Side-chain edits in a minibinder against a Bacteroidota mRNA interferase

The site on this mRNA interferase from Bacteroidota mixes nonpolar side chains with charged groups, amides and exposed backbone. A binder has to cover the nonpolar parts while supplying partners for the polar groups that it shields from water.

Target sequence: MTQKYEVWLADLDPQYGTEPGKIRPVVIVQSNLINGKIKSTMVCPITTKILSRTNVMRLRLASGAAGLDQESEILISQVRAIDNLRLVKKLGTISTANRQLLDENLKIVLDLG

Starting minibinder, 75 residues: GGRVYTPEETERIRRRVRRLARRIADRLGSEEEKRAFARLQRRHYELMERRGFSVAEALLSIEIVLKEIEESMNQ

Backbone model:
Amino acid sequence: MTQKYEVWLADLDPQYGTEPGKIRPVVIVQSNLINGKIKSTMVCPITTKILSRTNVMRLRLASGAAGLDQESEILISQVRAIDNLRLVKKLGTISTANRQLLDENLKIVLDLG
Amino acid sequence: GGRVYTPEETERIRRRVRRLARRIADRLGSEEEKRAFARLQRRHYELMERRGFSVAEALLSIEIVLKEIEESMNQ
């Protein structure tokens, strides 16, 4: 069963507009109160195309974090719902420290409390 | 972690970012939009500060976001 902060490989094809496509890692940001109880899951995509300078729209993950082979960035501004059938394989879960950082970035980007 | 910036470099960055922010704010249609824009910058700066980034690093991080906003407005 899926849990918030787990990192999964997800099939995001076909690509549409500015949305990242391909099979790529995503981090689950949906509440565990509804994970597995509805047919969609809210996620942020993860990319290995990292920027030299971090900002509020990205969160850097070290190589090896959550089962990821390379240094990566969570794409905060690309949060989206995907069908549960797109979730292919669990890779791991992000650290407690990174969960707090991810939540802070999300709150700012979404203009919450 | 990153590059160390002199006080003079930091002040140049601050002026550049402030001019960019003002340019964007002048094009916003409402006081509500201006307040939300200011809130984004403040919270972004505070986030960078809490994470141990220098003033210059925080301002450069904000500048990236502001440039994307301005480019979107110019299309």

The structures and all changes in binding were computed from modelled interfaces, and none was measured. Helix 2 of the binder lay against target residues L101 to L112 and reached the target's loop at R53 to M57, which helix 3 also covered. Each design made one edit to the baseline, the best sequence up to that point.

Design 1. L20R left predicted affinity about the same. Neither leucine nor arginine at this helix 1 position made steady contact with the target, and the edit was not kept.

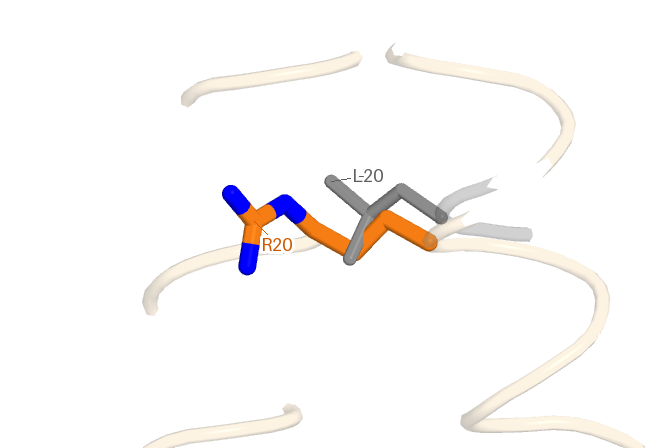
L20R has no target residue near enough to draw; close-ups show the old side chain in gray, the new one in orange and target residues in blue. Only one of the repeated predictions is pictured each time, with dashes for its possible hydrogen bonds; some don't hold up in repeat predictions, and the text doesn't count them.

Design 2. R51L, in helix 2, made the binder much less likely to bind, by the model. The arginine had formed a salt bridge with target E104, hydrogen-bonded to N105 and the L101 backbone, and rested against L101. Leucine has no polar group to take over those bonds. The variant could not be placed on the target with confidence, so its contacts were unknown, and R51 stayed.

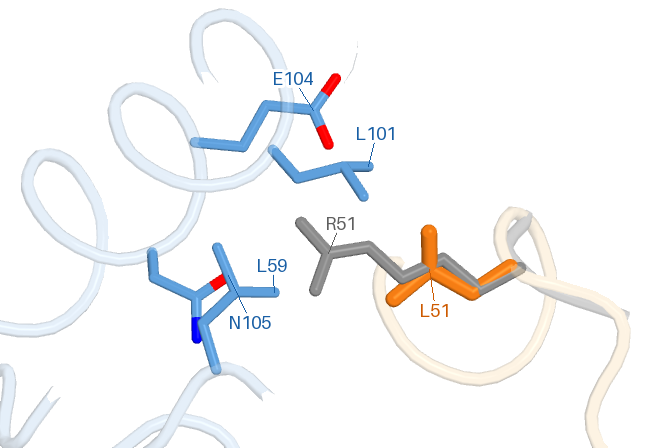
R51L, laid onto the earlier design's pose, with target L59, L101, E104 and N105.

Design 3. I64S had a positive predicted effect. The isoleucine, in helix 3, had leaned on target R53, whereas the serine hydrogen-bonded to N55. A small hydroxyl probably suited this polar stretch of loop better than a branched hydrocarbon. This design became the baseline.

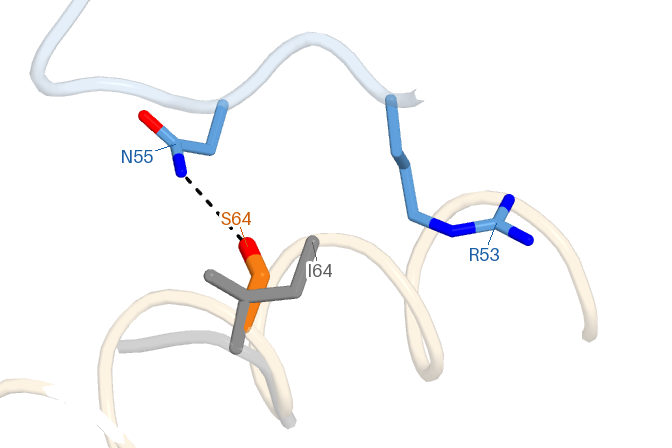
I64S with target R53 and N55.

Design 4. With T10V, predicted affinity was essentially unchanged. This helix 1 position had no lasting contact with the target before or after its hydroxyl became a methyl group, and T10 was retained.

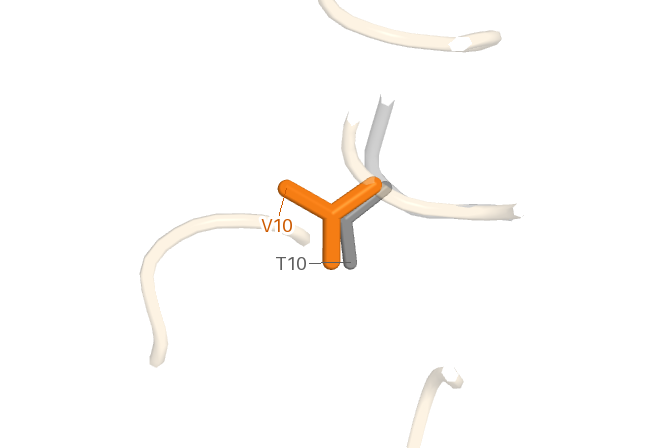
T10V, with no target residue close enough to draw.

Design 5. The predicted effect of H44S was neutral. The histidine, in helix 2, had lain against target N55 and V56 and hydrogen-bonded to the V56 backbone. Serine kept only the packing on V56, while binder E68 gained contact with target M57. Either that gain offset the losses or the histidine's extra contacts contributed little. The baseline kept H44.

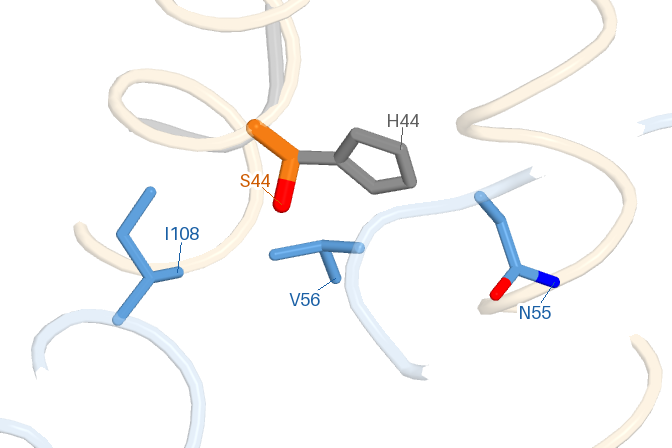
H44S with target N55, V56 and I108.

Design 6. Predicted affinity was lower with F53W. Both aromatic rings, carried on the binder loop between helices 2 and 3, rested on target T54, so the contacts did not explain the decline. The edit was dropped.

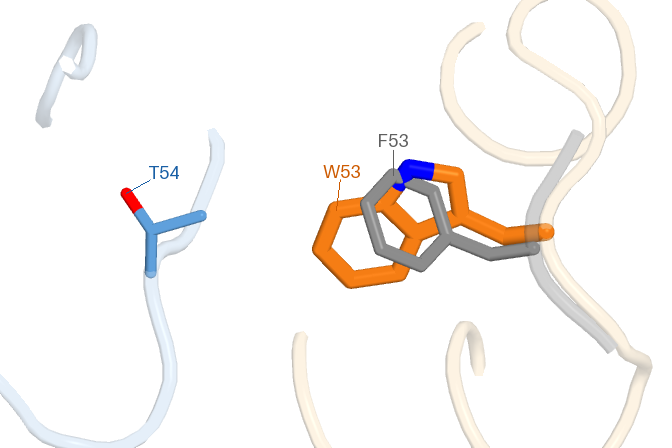
F53W with target T54.

Design 7. S61H had a strongly negative predicted effect. The serine, in helix 3, had hydrogen-bonded to the backbone of target T54, but histidine merely pressed against that residue. Binder H44 lost its contact with N55 and its bond to the V56 backbone, and binder L47 came away from I108. New contacts from binder S64 to R53 and N55, and from E68 to M57, did not compensate. The ring was probably too large for this close approach and shifted the interface. S61 remained.

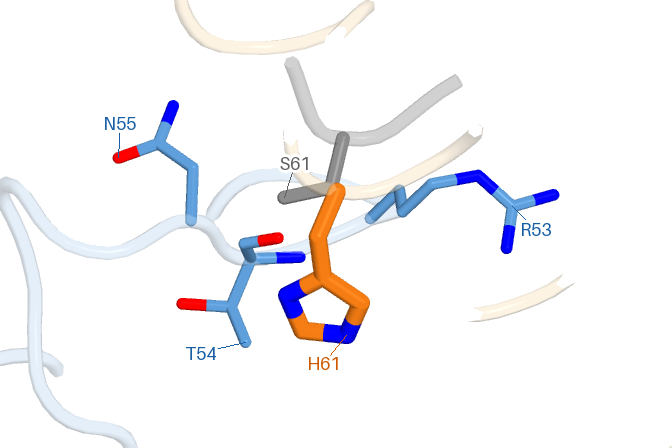
S61H with target R53, T54 and N55.

Design 8. V65L was more likely to bind, by the model. The valine, in helix 3, had touched target N55 and M57, and the longer leucine also reached V56, plausibly covering the loop's nonpolar surface more fully. Binder Y5 gained a hydrogen bond to target R53, and S64 now both packed against R53 and bonded to its backbone, while binder F53 left T54. These shifts may have shared in the gain. The new baseline carried I64S+V65L.

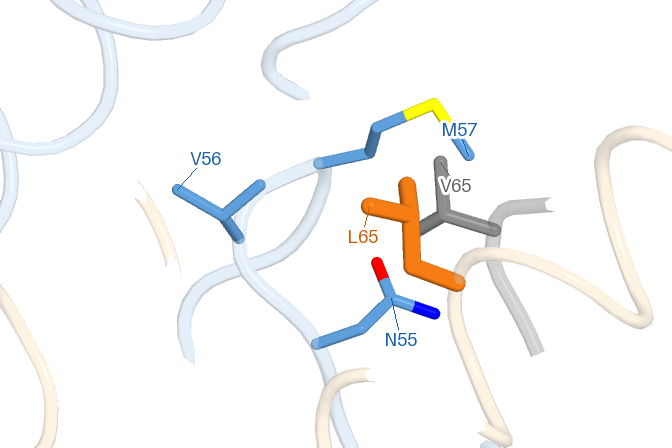
V65L with target N55, V56 and M57.

Design 9. E68I gave much lower predicted affinity. The glutamate, in helix 3, had made a salt bridge with target R58 and a hydrogen bond to N55 while lying against target L51 and M57. Isoleucine only grazed N55 and M57. The bonds from binder Y5 and S64 to R53 also disappeared, as did the contact of L65 with V56. This suggested that the carboxylate helped seat the binder along the whole loop, and E68 was kept.

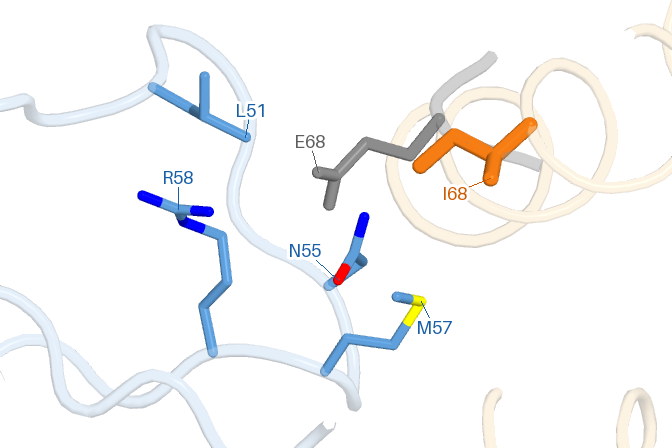
E68I with target L51, N55, M57 and R58.

Design 10. L60F made no appreciable difference to predicted affinity. Leucine and phenylalanine at this helix 3 position each lay against target R53, and the ring added no new partner. The baseline was unchanged.

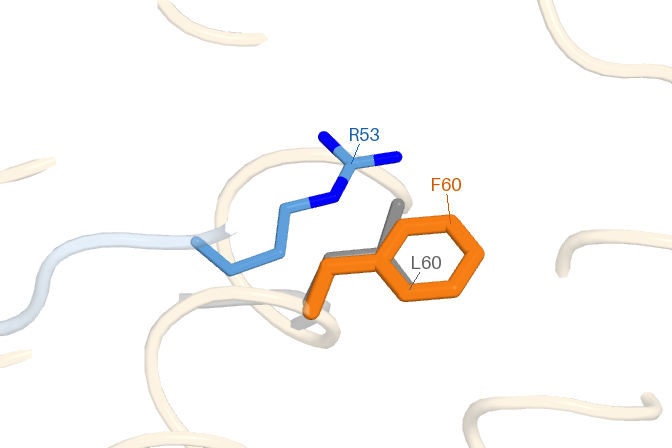
L60F with target R53.

Design 11. For R43F, the predicted effect was negative. The arginine, in helix 2, had combined packing on target I108 with a salt bridge to D111. Phenylalanine preserved the packing alone, so the missing charge pair was the likely cost. The edit was not adopted.

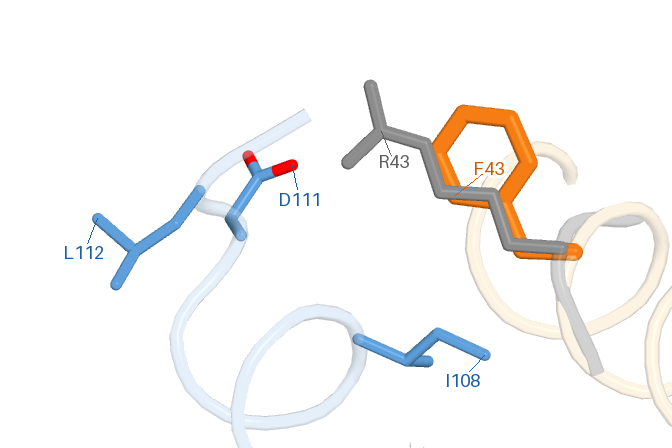
R43F with target I108, D111 and L112.

Design 12. L47E was about as likely to bind as the baseline, by the model. Like the leucine, the glutamate in helix 2 rested on target E104 and I108. It also brought a negative charge close to E104, and binder R51 lost its salt bridge to that residue. The contacts did not explain why this was tolerated, although it hinted that the bridge was only part of R51's contribution. L47 stayed.

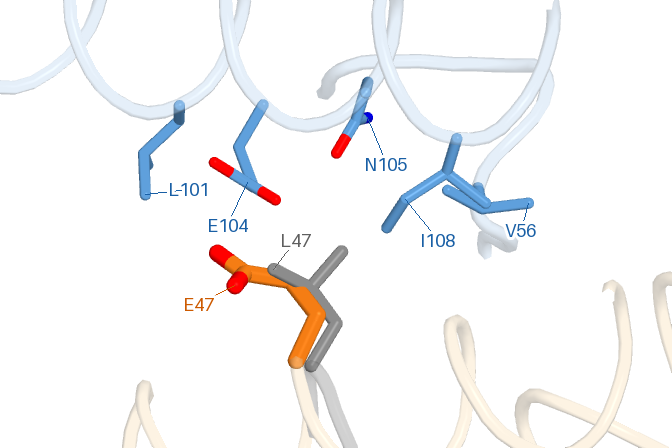
L47E with target V56, L101, E104, N105 and I108.

Design 13. R43I lowered predicted affinity. Isoleucine still touched target I108 but could not pair with D111, and binder L47 lost contact with E104. Aromatic and aliphatic replacements had now both fallen short, which supported a role for the positive charge. R43 was retained.

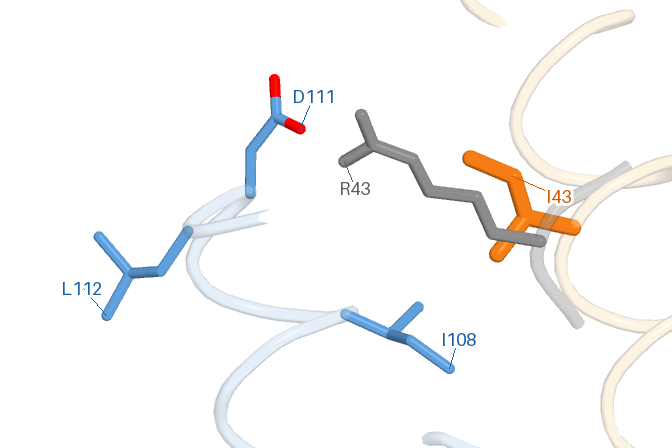
R43I with target I108, D111 and L112.

Design 14. The predicted effect of E68W was large and negative. Tryptophan only brushed target M57 and S77, giving up the glutamate's bonds to R58 and N55 and its packing on target L51. Binder L65 again lost V56. As with isoleucine, nonpolar bulk apparently could not stand in for the carboxylate, and the edit was discarded.

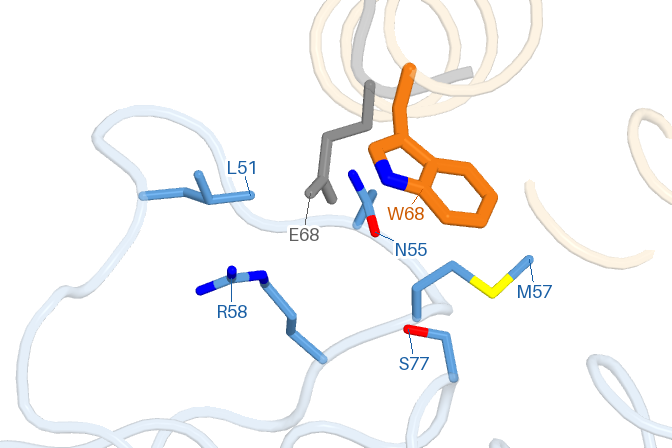
E68W with target L51, N55, M57, R58 and S77.

Design 15. Predicted affinity was far lower with R51V. The short valine scarcely reached target L101 and made none of the arginine's bonds to E104, N105 or the L101 backbone. Binder R50 picked up a salt bridge to E104, while binder E68 lost contact with target L51. Together with R51L, this suggested that the position needed both reach and hydrogen-bond donors, which a neighbouring charge pair could not replace. The baseline kept R51.

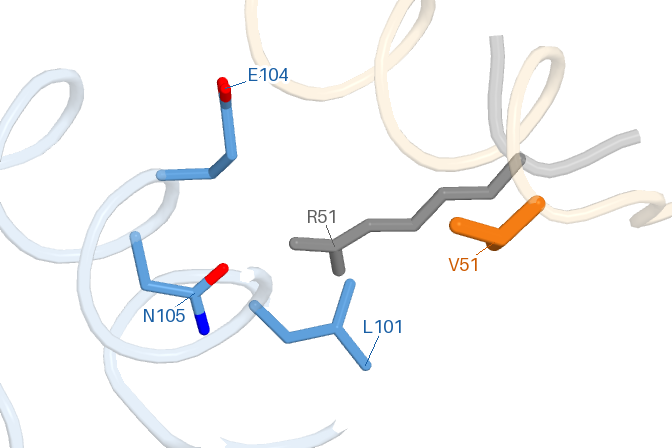
R51V with target L101, E104 and N105.

Design 16. S64A was much less likely to bind, by the model. Alanine still sat against target R53 but lacked the serine's hydrogen bonds to N55 and the R53 backbone. Because the edit removed only a hydroxyl, it implied that serine's advantage over isoleucine came from hydrogen bonding and not simply from smaller size. S64 was kept.

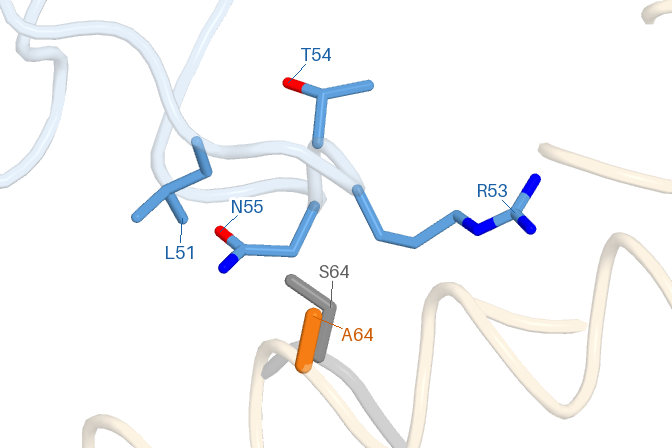
S64A with target L51, R53, T54 and N55.

The best design overall was design 8, carrying I64S+V65L. Its predicted affinity was much higher than that of the starting binder, and its interface was modelled with confidence.

Final sequence: GGRVYTPEETERIRRRVRRLARRIADRLGSEEEKRAFARLQRRHYELMERRGFSVAEALLSIESLLKEIEESMNQ

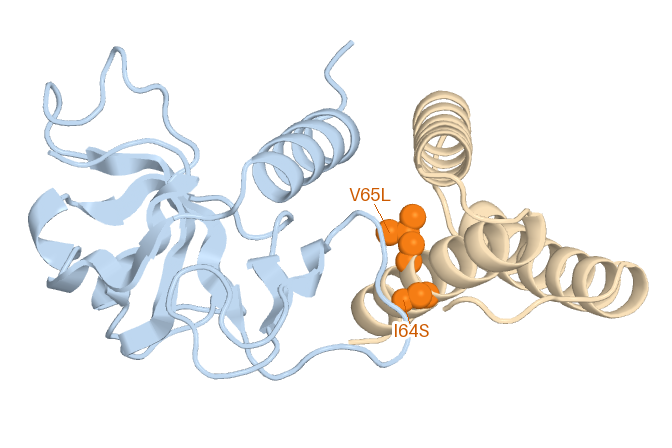
The final complex, with the target in pale blue, the binder in pale orange and the side chains that differ from the start as orange spheres.

For this target, the predictions favored polar side chains matched to specific partners. On binder helix 2, these were arginine at 51, reaching target E104, N105 and the L101 backbone, and arginine at 43, spanning I108 and D111. On helix 3, they were serines at 61 and 64, bonding to the target's R53 to N55 stretch, and glutamate at 68, engaging N55 and R58. Added nonpolar reach was favored at binder position 65, where leucine covered target V56 and M57. Binder positions 44, 47 and 60 tolerated the one replacement tried at each, as did 10 and 20 away from the interface, while the contacts of Y5 and R39 were not tested directly. The changes to avoid, by the model, were nonpolar replacements at binder positions 43, 51 and 68, loss of the hydroxyl at 64, histidine at 61 and tryptophan at 53.